# Side-chain replacements in a nanobody modelled against a RapZ C-terminal domain-containing protein

The nanobody covered a patch of β-strands, together with neighboring helices and loops, on a RapZ C-terminal domain-containing protein from Mytilinidiaceae. All structures and effects on binding described here were computed, and none was tested at the bench.

Target sequence: MYGFNPPPRRRPRPRLLLFTYASAHTPHHTPFSAHFRVPVLSLLDVSRCRVPPRDICATMTGLDAECRRYVFQCPRIRQIYEAGRRMVEDAVWHGAPVALGVSCGSGTHRSVSFVERMARELRGRGWEVGVVHLDIGRGR

Starting nanobody: DVQLQESGGGLVQAGGSLRLSCAASGSFSDFFMAGWWRQAPGKEREFVARIFSSGSTFLADSVKGRFTISIDSAENTLALQMNRLKPEDTAVYYCFAIGNWVYWGQGTQVTVSS

Predicted structure:
Amino acid sequence: MYGFNPPPRRRPRPRLLLFTYASAHTPHHTPFSAHFRVPVLSLLDVSRCRVPPRDICATMTGLDAECRRYVFQCPRIRQIYEAGRRMVEDAVWHGAPVALGVSCGSGTHRSVSFVERMARELRGRGWEVGVVHLDIGRGR
Amino acid sequence: DVQLQESGGGLVQAGGSLRLSCAASGSFSDFFMAGWWRQAPGKEREFVARIFSSGSTFLADSVKGRFTISIDSAENTLALQMNRLKPEDTAVYYCFAIGNWVYWGQGTQVTVSS
Repeated sequence: MYGFNPPPRRRPRPRLLLFTYASAHTPHHTPFSAHFRVPVLSLLDVSRCRVPPRDICATMTGLDAECRRYVFQCPRIRQIYEAGRRMVEDAVWHGAPVALGVSCGSGTHRSVSFVERMARELRGRGWEVGVVHLDIGRGR
Repeated sequence: DVQLQESGGGLVQAGGSLRLSCAASGSFSDFFMAGWWRQAPGKEREFVARIFSSGSTFLADSVKGRFTISIDSAENTLALQMNRLKPEDTAVYYCFAIGNWVYWGQGTQVTVSS
């Protein structure tokens, strides 16, 4: 008779879907919750935050660390980022997934920088983070 | 939980063609969006192409006119047709799909020689 019990199989991790979109190409009241089948906590708009230099905008995206570095020099981006991070920390419970959307005009630089940085931070803390850039490279 | 597997990668001479396929354990008709990303050694990931459940497609400027993205509902595969290949198209190509989560394949190597 074996006295060994199998180990528990539960692995509750915070699960977060981060997505970006172009506000210039996205209808008002787009039903993102229906598309992703997870609750959307908020849609954060960073289109009024500092735009990176023209040479960065022409040659890079928020996938590039240099672009992210410039974007995060903006105090407004940092404020929105900290508020967004606190919002997802408060909302993620017991492994149930939630979503956070972030937009700028083209959905390529500021919003992508924002989401890529948050994804790195939260993954480093053991979160399961999915990332979707809906309009990256779509143009201006 | 969805599993994606790319196929069709390989070595091809510049000016040649290659067709990538992505098989899914779920139905591609159930995804909101699917597509292809690529990453060359030492470079950041680069968007290549996407297709929405509506049938709308979008391709990166660097591949417009050369690449075509499609879904074959009968075979349940996502395809990337790559024509007039250039050495700068050399990369690992990743299939992705968006439904109730974001799913990625393991990648397939494409190498374009001069």

Residues were numbered sequentially along each chain, without an antibody numbering scheme. In the starting model, the binder's CDR3 lay on the target's strands, CDR1 met target H35, F36 and L134, and CDR2 followed the target loop from L134 to R138. In the binder's framework, W37 rested on target L63, H133 and I136, and R45 formed a salt bridge with target E116. Each mutant was made from, and compared with, the running best, initially the starting nanobody.

## I98L

The I98L replacement in CDR3 was predicted to strengthen binding greatly. Both side chains packed against target F36 and V132, so the contacts alone did not explain the gain. Leucine branches farther from the backbone than isoleucine and may have fitted this hydrophobic site more comfortably. This mutant became the running best.

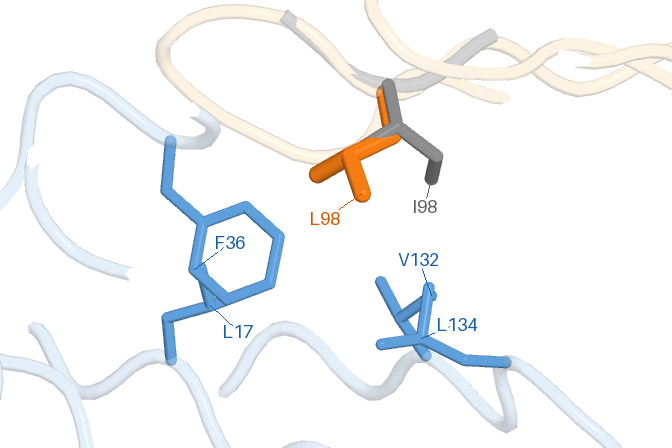
I98L near target L17, F36, V132 and L134, with the old side chain in gray, the new one in orange and target residues in blue. These views use one predicted model apiece and draw its polar contacts as dashes; the text follows the consensus of the predictions, so the two can differ.

## S54D, S56D and N100D

Together, S54D, S56D and N100D ranked far lower than the running best. CDR2 positions 54 and 56 had no stable target contact before or after. In CDR3, N100 had grazed target F36 and V38, whereas D100 grazed only V38. Binder R50 lost its packing on target D135 and its hydrogen bond to the I136 backbone, and came near the similarly charged R138. The replacements were discarded.

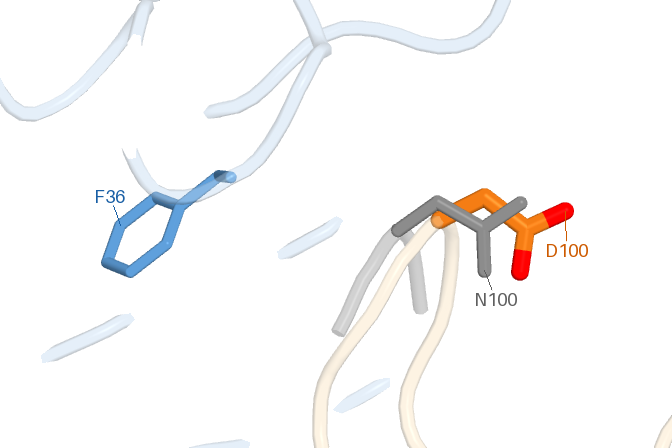
N100D beside target F36.

## N100D

On its own, N100D was computed to be unfavorable and was not kept. The aspartate exchanged light contact with target F36 and V38 for packing on R37, without forming a salt bridge. A charge near this partly hydrophobic patch may have cost more in lost hydration than the new contact repaid.

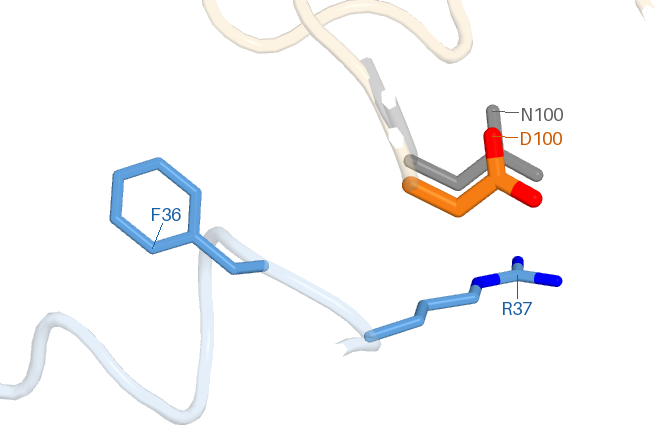
N100D with target F36 and R37.

## D30A, F32T and R50K

The predicted effect of D30A, F32T and R50K was strongly negative, and the mutant could not be placed reliably on the target. In the running best, binder D30 had brushed target R37, F32 had packed on H35 and F36, and R50 had hydrogen-bonded to the backbone of L134 and I136. Losing the aromatic ring or arginine's branched hydrogen-bonding group could have mattered, but the effects were inseparable. None of the three was retained.

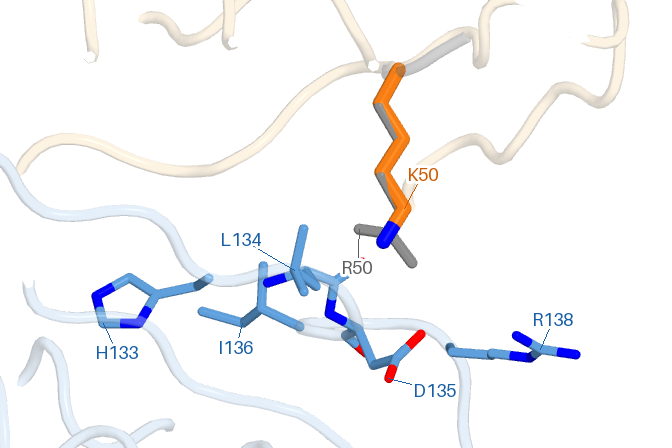
R50K, laid onto the earlier design's pose, with target H133, L134, D135, I136 and R138.

## F52K, S54D and S56D

The CDR2 mutant carrying F52K, S54D and S56D ranked higher and became the running best. F52 had only skimmed target L134, while K52 sat near the positive R138. D56 lightly touched R138, and D54 stayed out of steady contact. Elsewhere, binder V102 gained packing on target L17, but R50 lost its backbone hydrogen bonds and its packing on D135, and also approached R138.

These contacts did not readily account for the improvement, although the aspartates may have offset the clustered positive charges. R50's original hydrogen bonds were evidently dispensable in this setting.

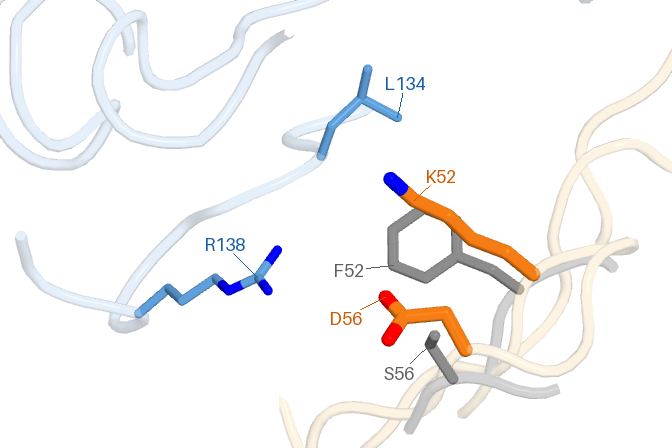
F52K and S56D with target L134 and R138.

## W101E

Binding was predicted to weaken sharply with W101E, which left no dependable model of the complex. This CDR3 tryptophan had spread across target R15, L16, L17, E128, V129 and G130. Glutamate probably could not replace such a broad, flat ring, and it would have brought negative charge close to target E128. The running best kept W101.

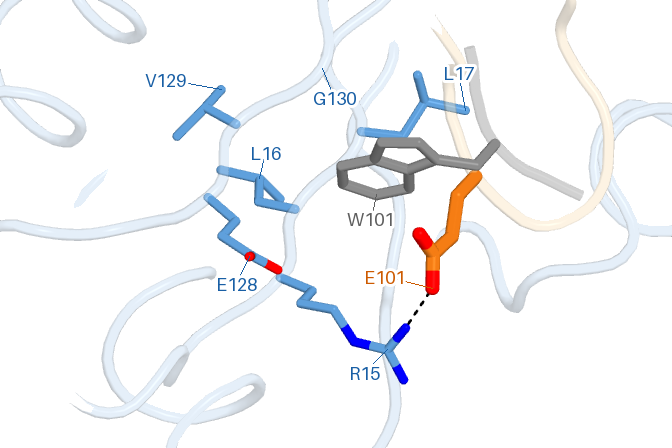
W101E with target R15 to L17 and E128 to G130.

## D30Y, F32S and R50Y

The combination of D30Y, F32S and R50Y ranked far worse, had no well-defined binding mode and was dropped. Binder D30 had been marginal, at target R37, and R50 had by then been left near the like charge of R138. F32 had still packed on target H35 and F36, making its reduction to a small polar serine a plausible cause, though either tyrosine might have contributed.

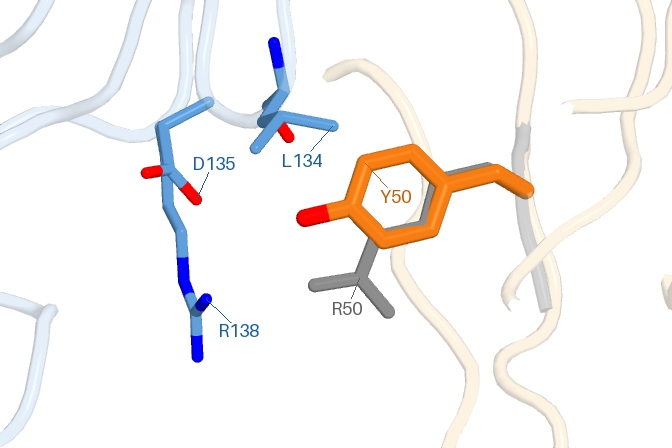
R50Y, laid onto the earlier design's pose, with target L134, D135 and R138.

## F58N, L98I and W101A

F58N, L98I and W101A were computed to be highly unfavorable together, and the placement became uncertain. The mutant lacked the binder ring that had rested on target G137 and R138, reversed the beneficial leucine replacement, and left only a methyl group in place of the tryptophan covering the strands. The loss of so much nonpolar surface probably contributed, and the running best was unchanged.

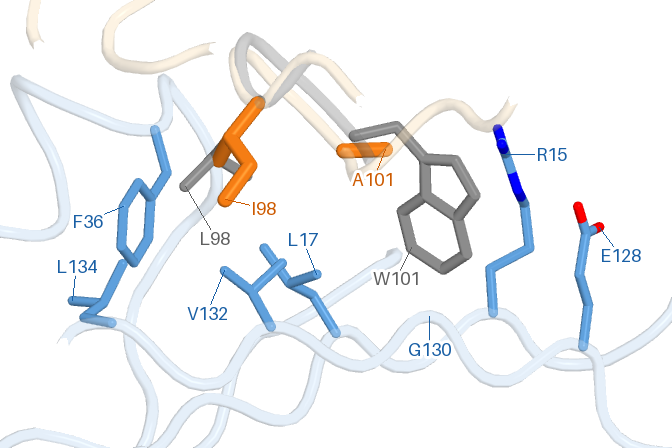
W101A and L98I, laid onto the earlier design's pose, with target R15, L17, F36, E128, G130, V132 and L134.

## G99E, N100D and W101E

Making CDR3 acidic with G99E, N100D and W101E had a large negative predicted effect and gave no trustworthy pose. Binder G99 and N100 had made only glancing contact along target H35 to V38, whereas W101 had packed extensively. Because N100D and W101E had each been unfavorable alone, the result said little about G99E. All three were set aside.

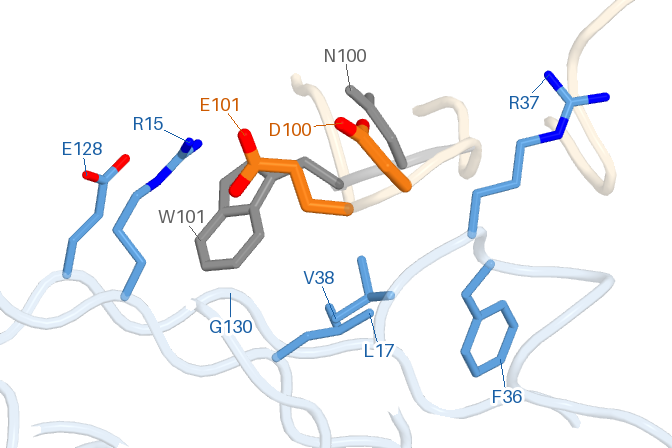
W101E and N100D, laid onto the earlier design's pose, with target R15, L17, F36, R37, V38, E128 and G130.

## F32L, L98I and N100D

The mutant with F32L, L98I and N100D ranked much lower, lacked a reliable placement and was rejected. All three binder positions had bordered target F36. Although the replacements at 32 and 98 preserved hydrophobicity, they altered the shapes around that ring. Earlier mutants had already counted against I98 and D100, so the cost of F32L remained unknown.

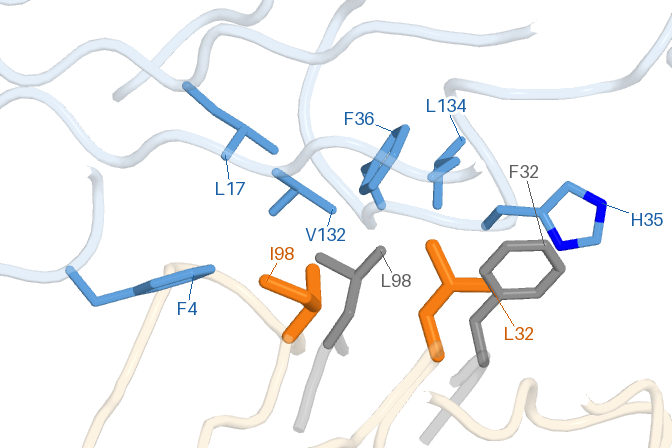
L98I and F32L with target F4, L17, H35, F36, V132 and L134.

## D30S, G99P and V102T

D30S, G99P and V102T were predicted to weaken binding severely, with no convincing complex, and were not adopted. Binder D30 and G99 had touched the target only lightly, while V102 had packed on target L17 and G130. Proline may have distorted the CDR3 backbone, and threonine would have put a hydroxyl group against a nonpolar surface.

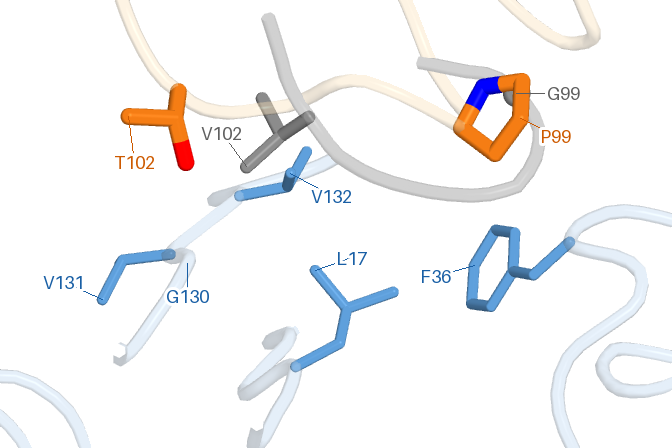
V102T and G99P, laid onto the earlier design's pose, with target L17, F36, G130, V131 and V132.

## F32Y, M33W and L98F

Enlarging three side chains through F32Y, M33W and L98F was computed to be very unfavorable. Binder Y32 still packed on target H35 and F36, W33 still met L134, and F98 added L17 and L134 to leucine's partners. Binder E44 also gained target D64. However, binder W37 lost target H133 and V102 lost L17, suggesting that the extra bulk had displaced neighboring packing. The smaller residues were retained.

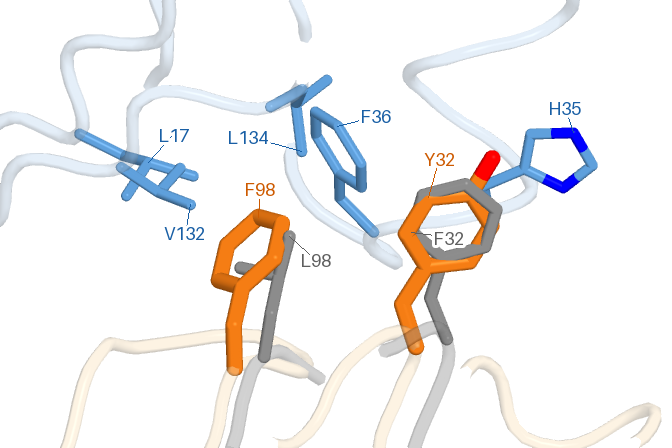
L98F and F32Y with target L17, H35, F36, V132 and L134.

## D56S, L98I and W101F

With D56S, L98I and W101F, the design ranked far below the running best and its pose was unresolved. Binder D56 had made only slight contact with target R138. Phenylalanine kept position 101 aromatic but may have covered too little of the strands, although the accompanying return to I98 prevented a separate judgment. The mutant was not carried forward.

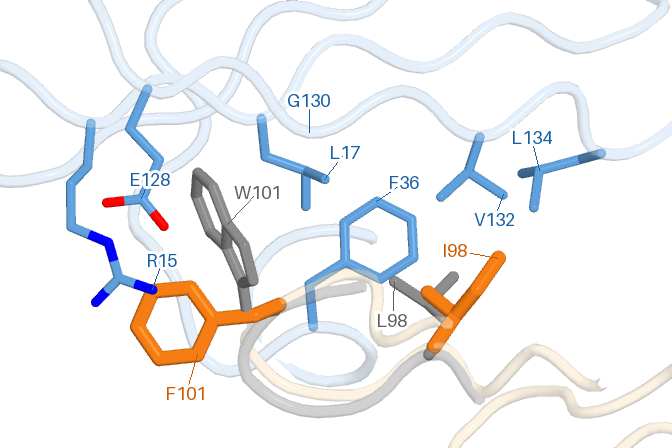
W101F and L98I, laid onto the earlier design's pose, with target R15, L17, F36, E128, G130, V132 and L134.

## F58R, G99Y and V102I

The predicted effect of F58R, G99Y and V102I was positive, and this mutant became the running best. In CDR2, F58 had packed on target G137 and R138. R58 instead packed on D135 and R138 and hydrogen-bonded to the backbone of L134 and I136, as binder R50 had once done, despite the like charge on target R138.

In CDR3, Y99 packed on and hydrogen-bonded to target R37, where glycine had merely brushed H35 and F36. I102 kept valine's contacts with target L17 and G130 and extended to V132. Each replacement offered a plausible benefit, but none was tested alone.

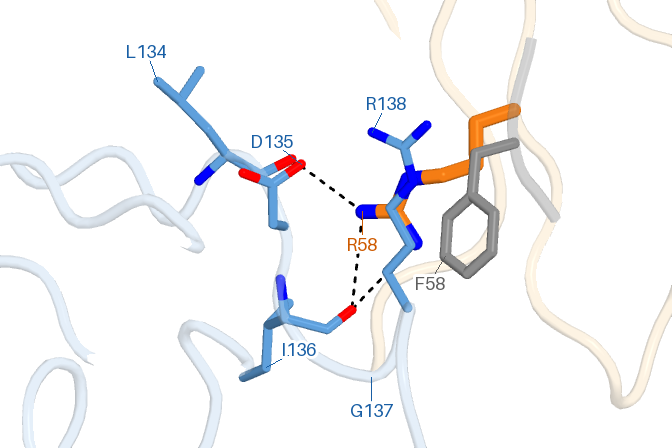
F58R with target L134, D135, I136, G137 and R138.

## F32I, L98T and W101L

A much lower ranking followed F32I, L98T and W101L, and the complex could not be modelled with confidence. Binder F32 and L98 had shared target F36, while W101 had covered the strands and target P97. Exchanging both rings for smaller aliphatic groups and making position 98 polar probably eroded this hydrophobic packing. The running best stood.

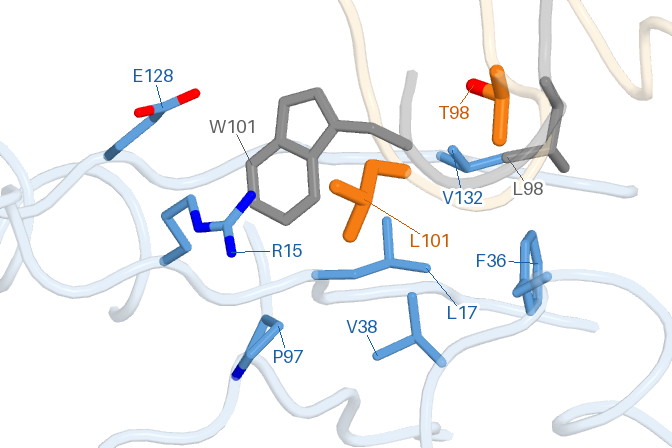
W101L and L98T with target R15, L17, F36, V38, P97, E128 and V132.

## R58D, L98A and W101N

R58D, L98A and W101N were predicted to weaken binding markedly, produced no credible pose and were discarded. Aspartate could not donate the hydrogen bonds that binder R58 had made to the target backbone, and it would have faced the acidic target D135. Alanine and asparagine also offered much less surface to the sites that L98 and W101 had filled.

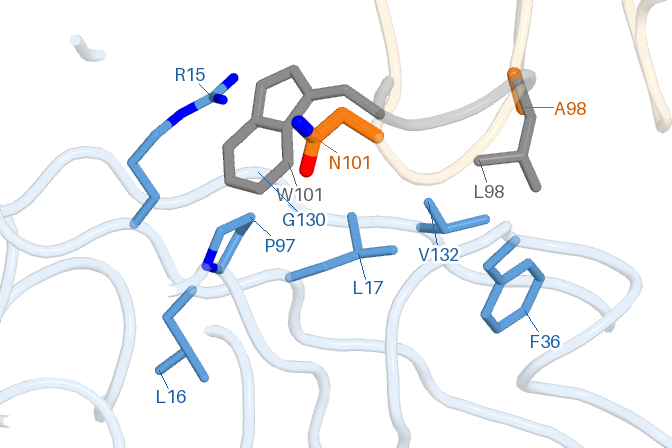
W101N and L98A, laid onto the earlier design's pose, with target R15, L16, L17, F36, P97, G130 and V132.

## F32I, R58M and N100Y

The set of F32I, R58M and N100Y ranked far worse and was not retained. Binder I32 preserved contact with target H35 and F36. M58 packed on target D135, G137 and R138, relieving the like-charge pairing but giving up the backbone hydrogen bonds. Y100 packed on target R37 while binder Y99 lost both its packing and its hydrogen bond there, suggesting competition between the tyrosines. Binder F47 gained target G137, and R45 lost L63. The missing hydrogen bonds may have outweighed the new packing.

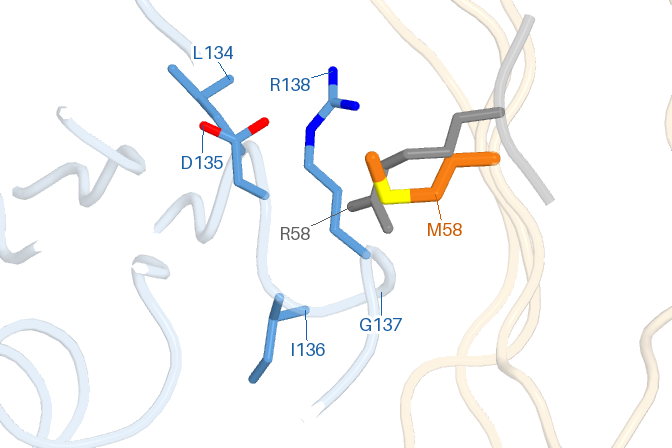
R58M with target L134, D135, I136, G137 and R138.

## L98M, Y99N and N100G

In CDR3, L98M, Y99N and N100G were computed to be strongly unfavorable, leaving the binding mode in doubt and the running best unchanged. A flexible methionine replaced the leucine on target F36 and V132, and asparagine replaced the ring on R37. N100 had made little contact, but glycine there may have loosened the loop.

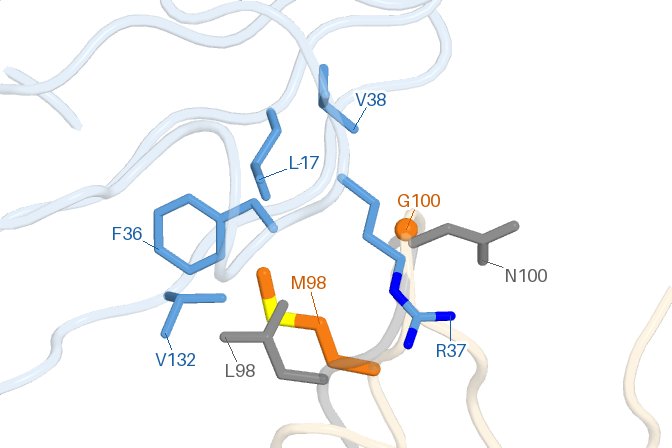
L98M and N100G with target L17, F36, R37, V38 and V132.

## The final design and the target's preferences

The best design overall carried F52K, S54D, S56D, F58R, I98L, G99Y and V102I. It ranked far higher than the starting nanobody, and its interface was predicted with confidence.

Final nanobody: DVQLQESGGGLVQAGGSLRLSCAASGSFSDFFMAGWWRQAPGKEREFVARIKSDGDTRLADSVKGRFTISIDSAENTLALQMNRLKPEDTAVYYCFALYNWIYWGQGTQVTVSS

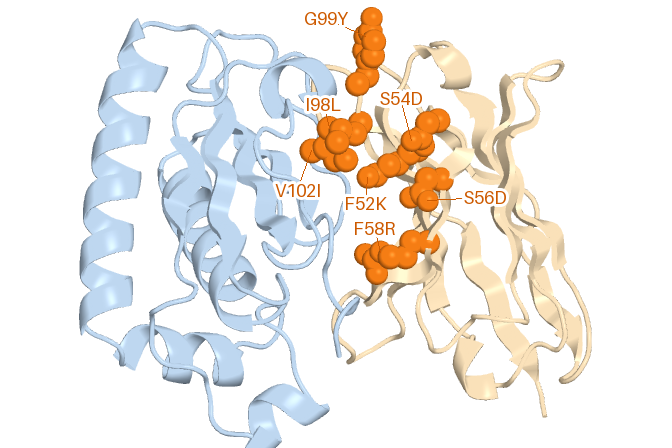
The final complex, with the target in pale blue, the binder in pale orange and side chains that differ from the start as orange spheres.

The predictions favored a closely fitted, hydrophobic CDR3. The clearest evidence supported leucine over isoleucine at binder position 98, against target F36 and V132, and tryptophan over glutamate at 101, across the target's strands. Support from combined replacements extended to binder I102 on target L17, G130 and V132, a hydrogen-bonding tyrosine at 99 on target R37, and an arginine at 58 reaching the target backbone at L134 and I136.

The favored design also kept binder F32 on target H35 and F36 and M33 on L134, although neither was varied alone. Its framework contacts, including binder W37 on target L63, H133 and I136 and the salt bridge from binder R45 to target E116, involved positions that were never varied.

Acidic side chains were tolerated at the peripheral binder positions 54 and 56 alongside K52, but were computed to be unfavorable at 100 and 101. The predictions also argued against combinations that shrank W101, replaced F32, removed the hydrogen-bond donor at 58, or enlarged positions 32, 33 and 98 together.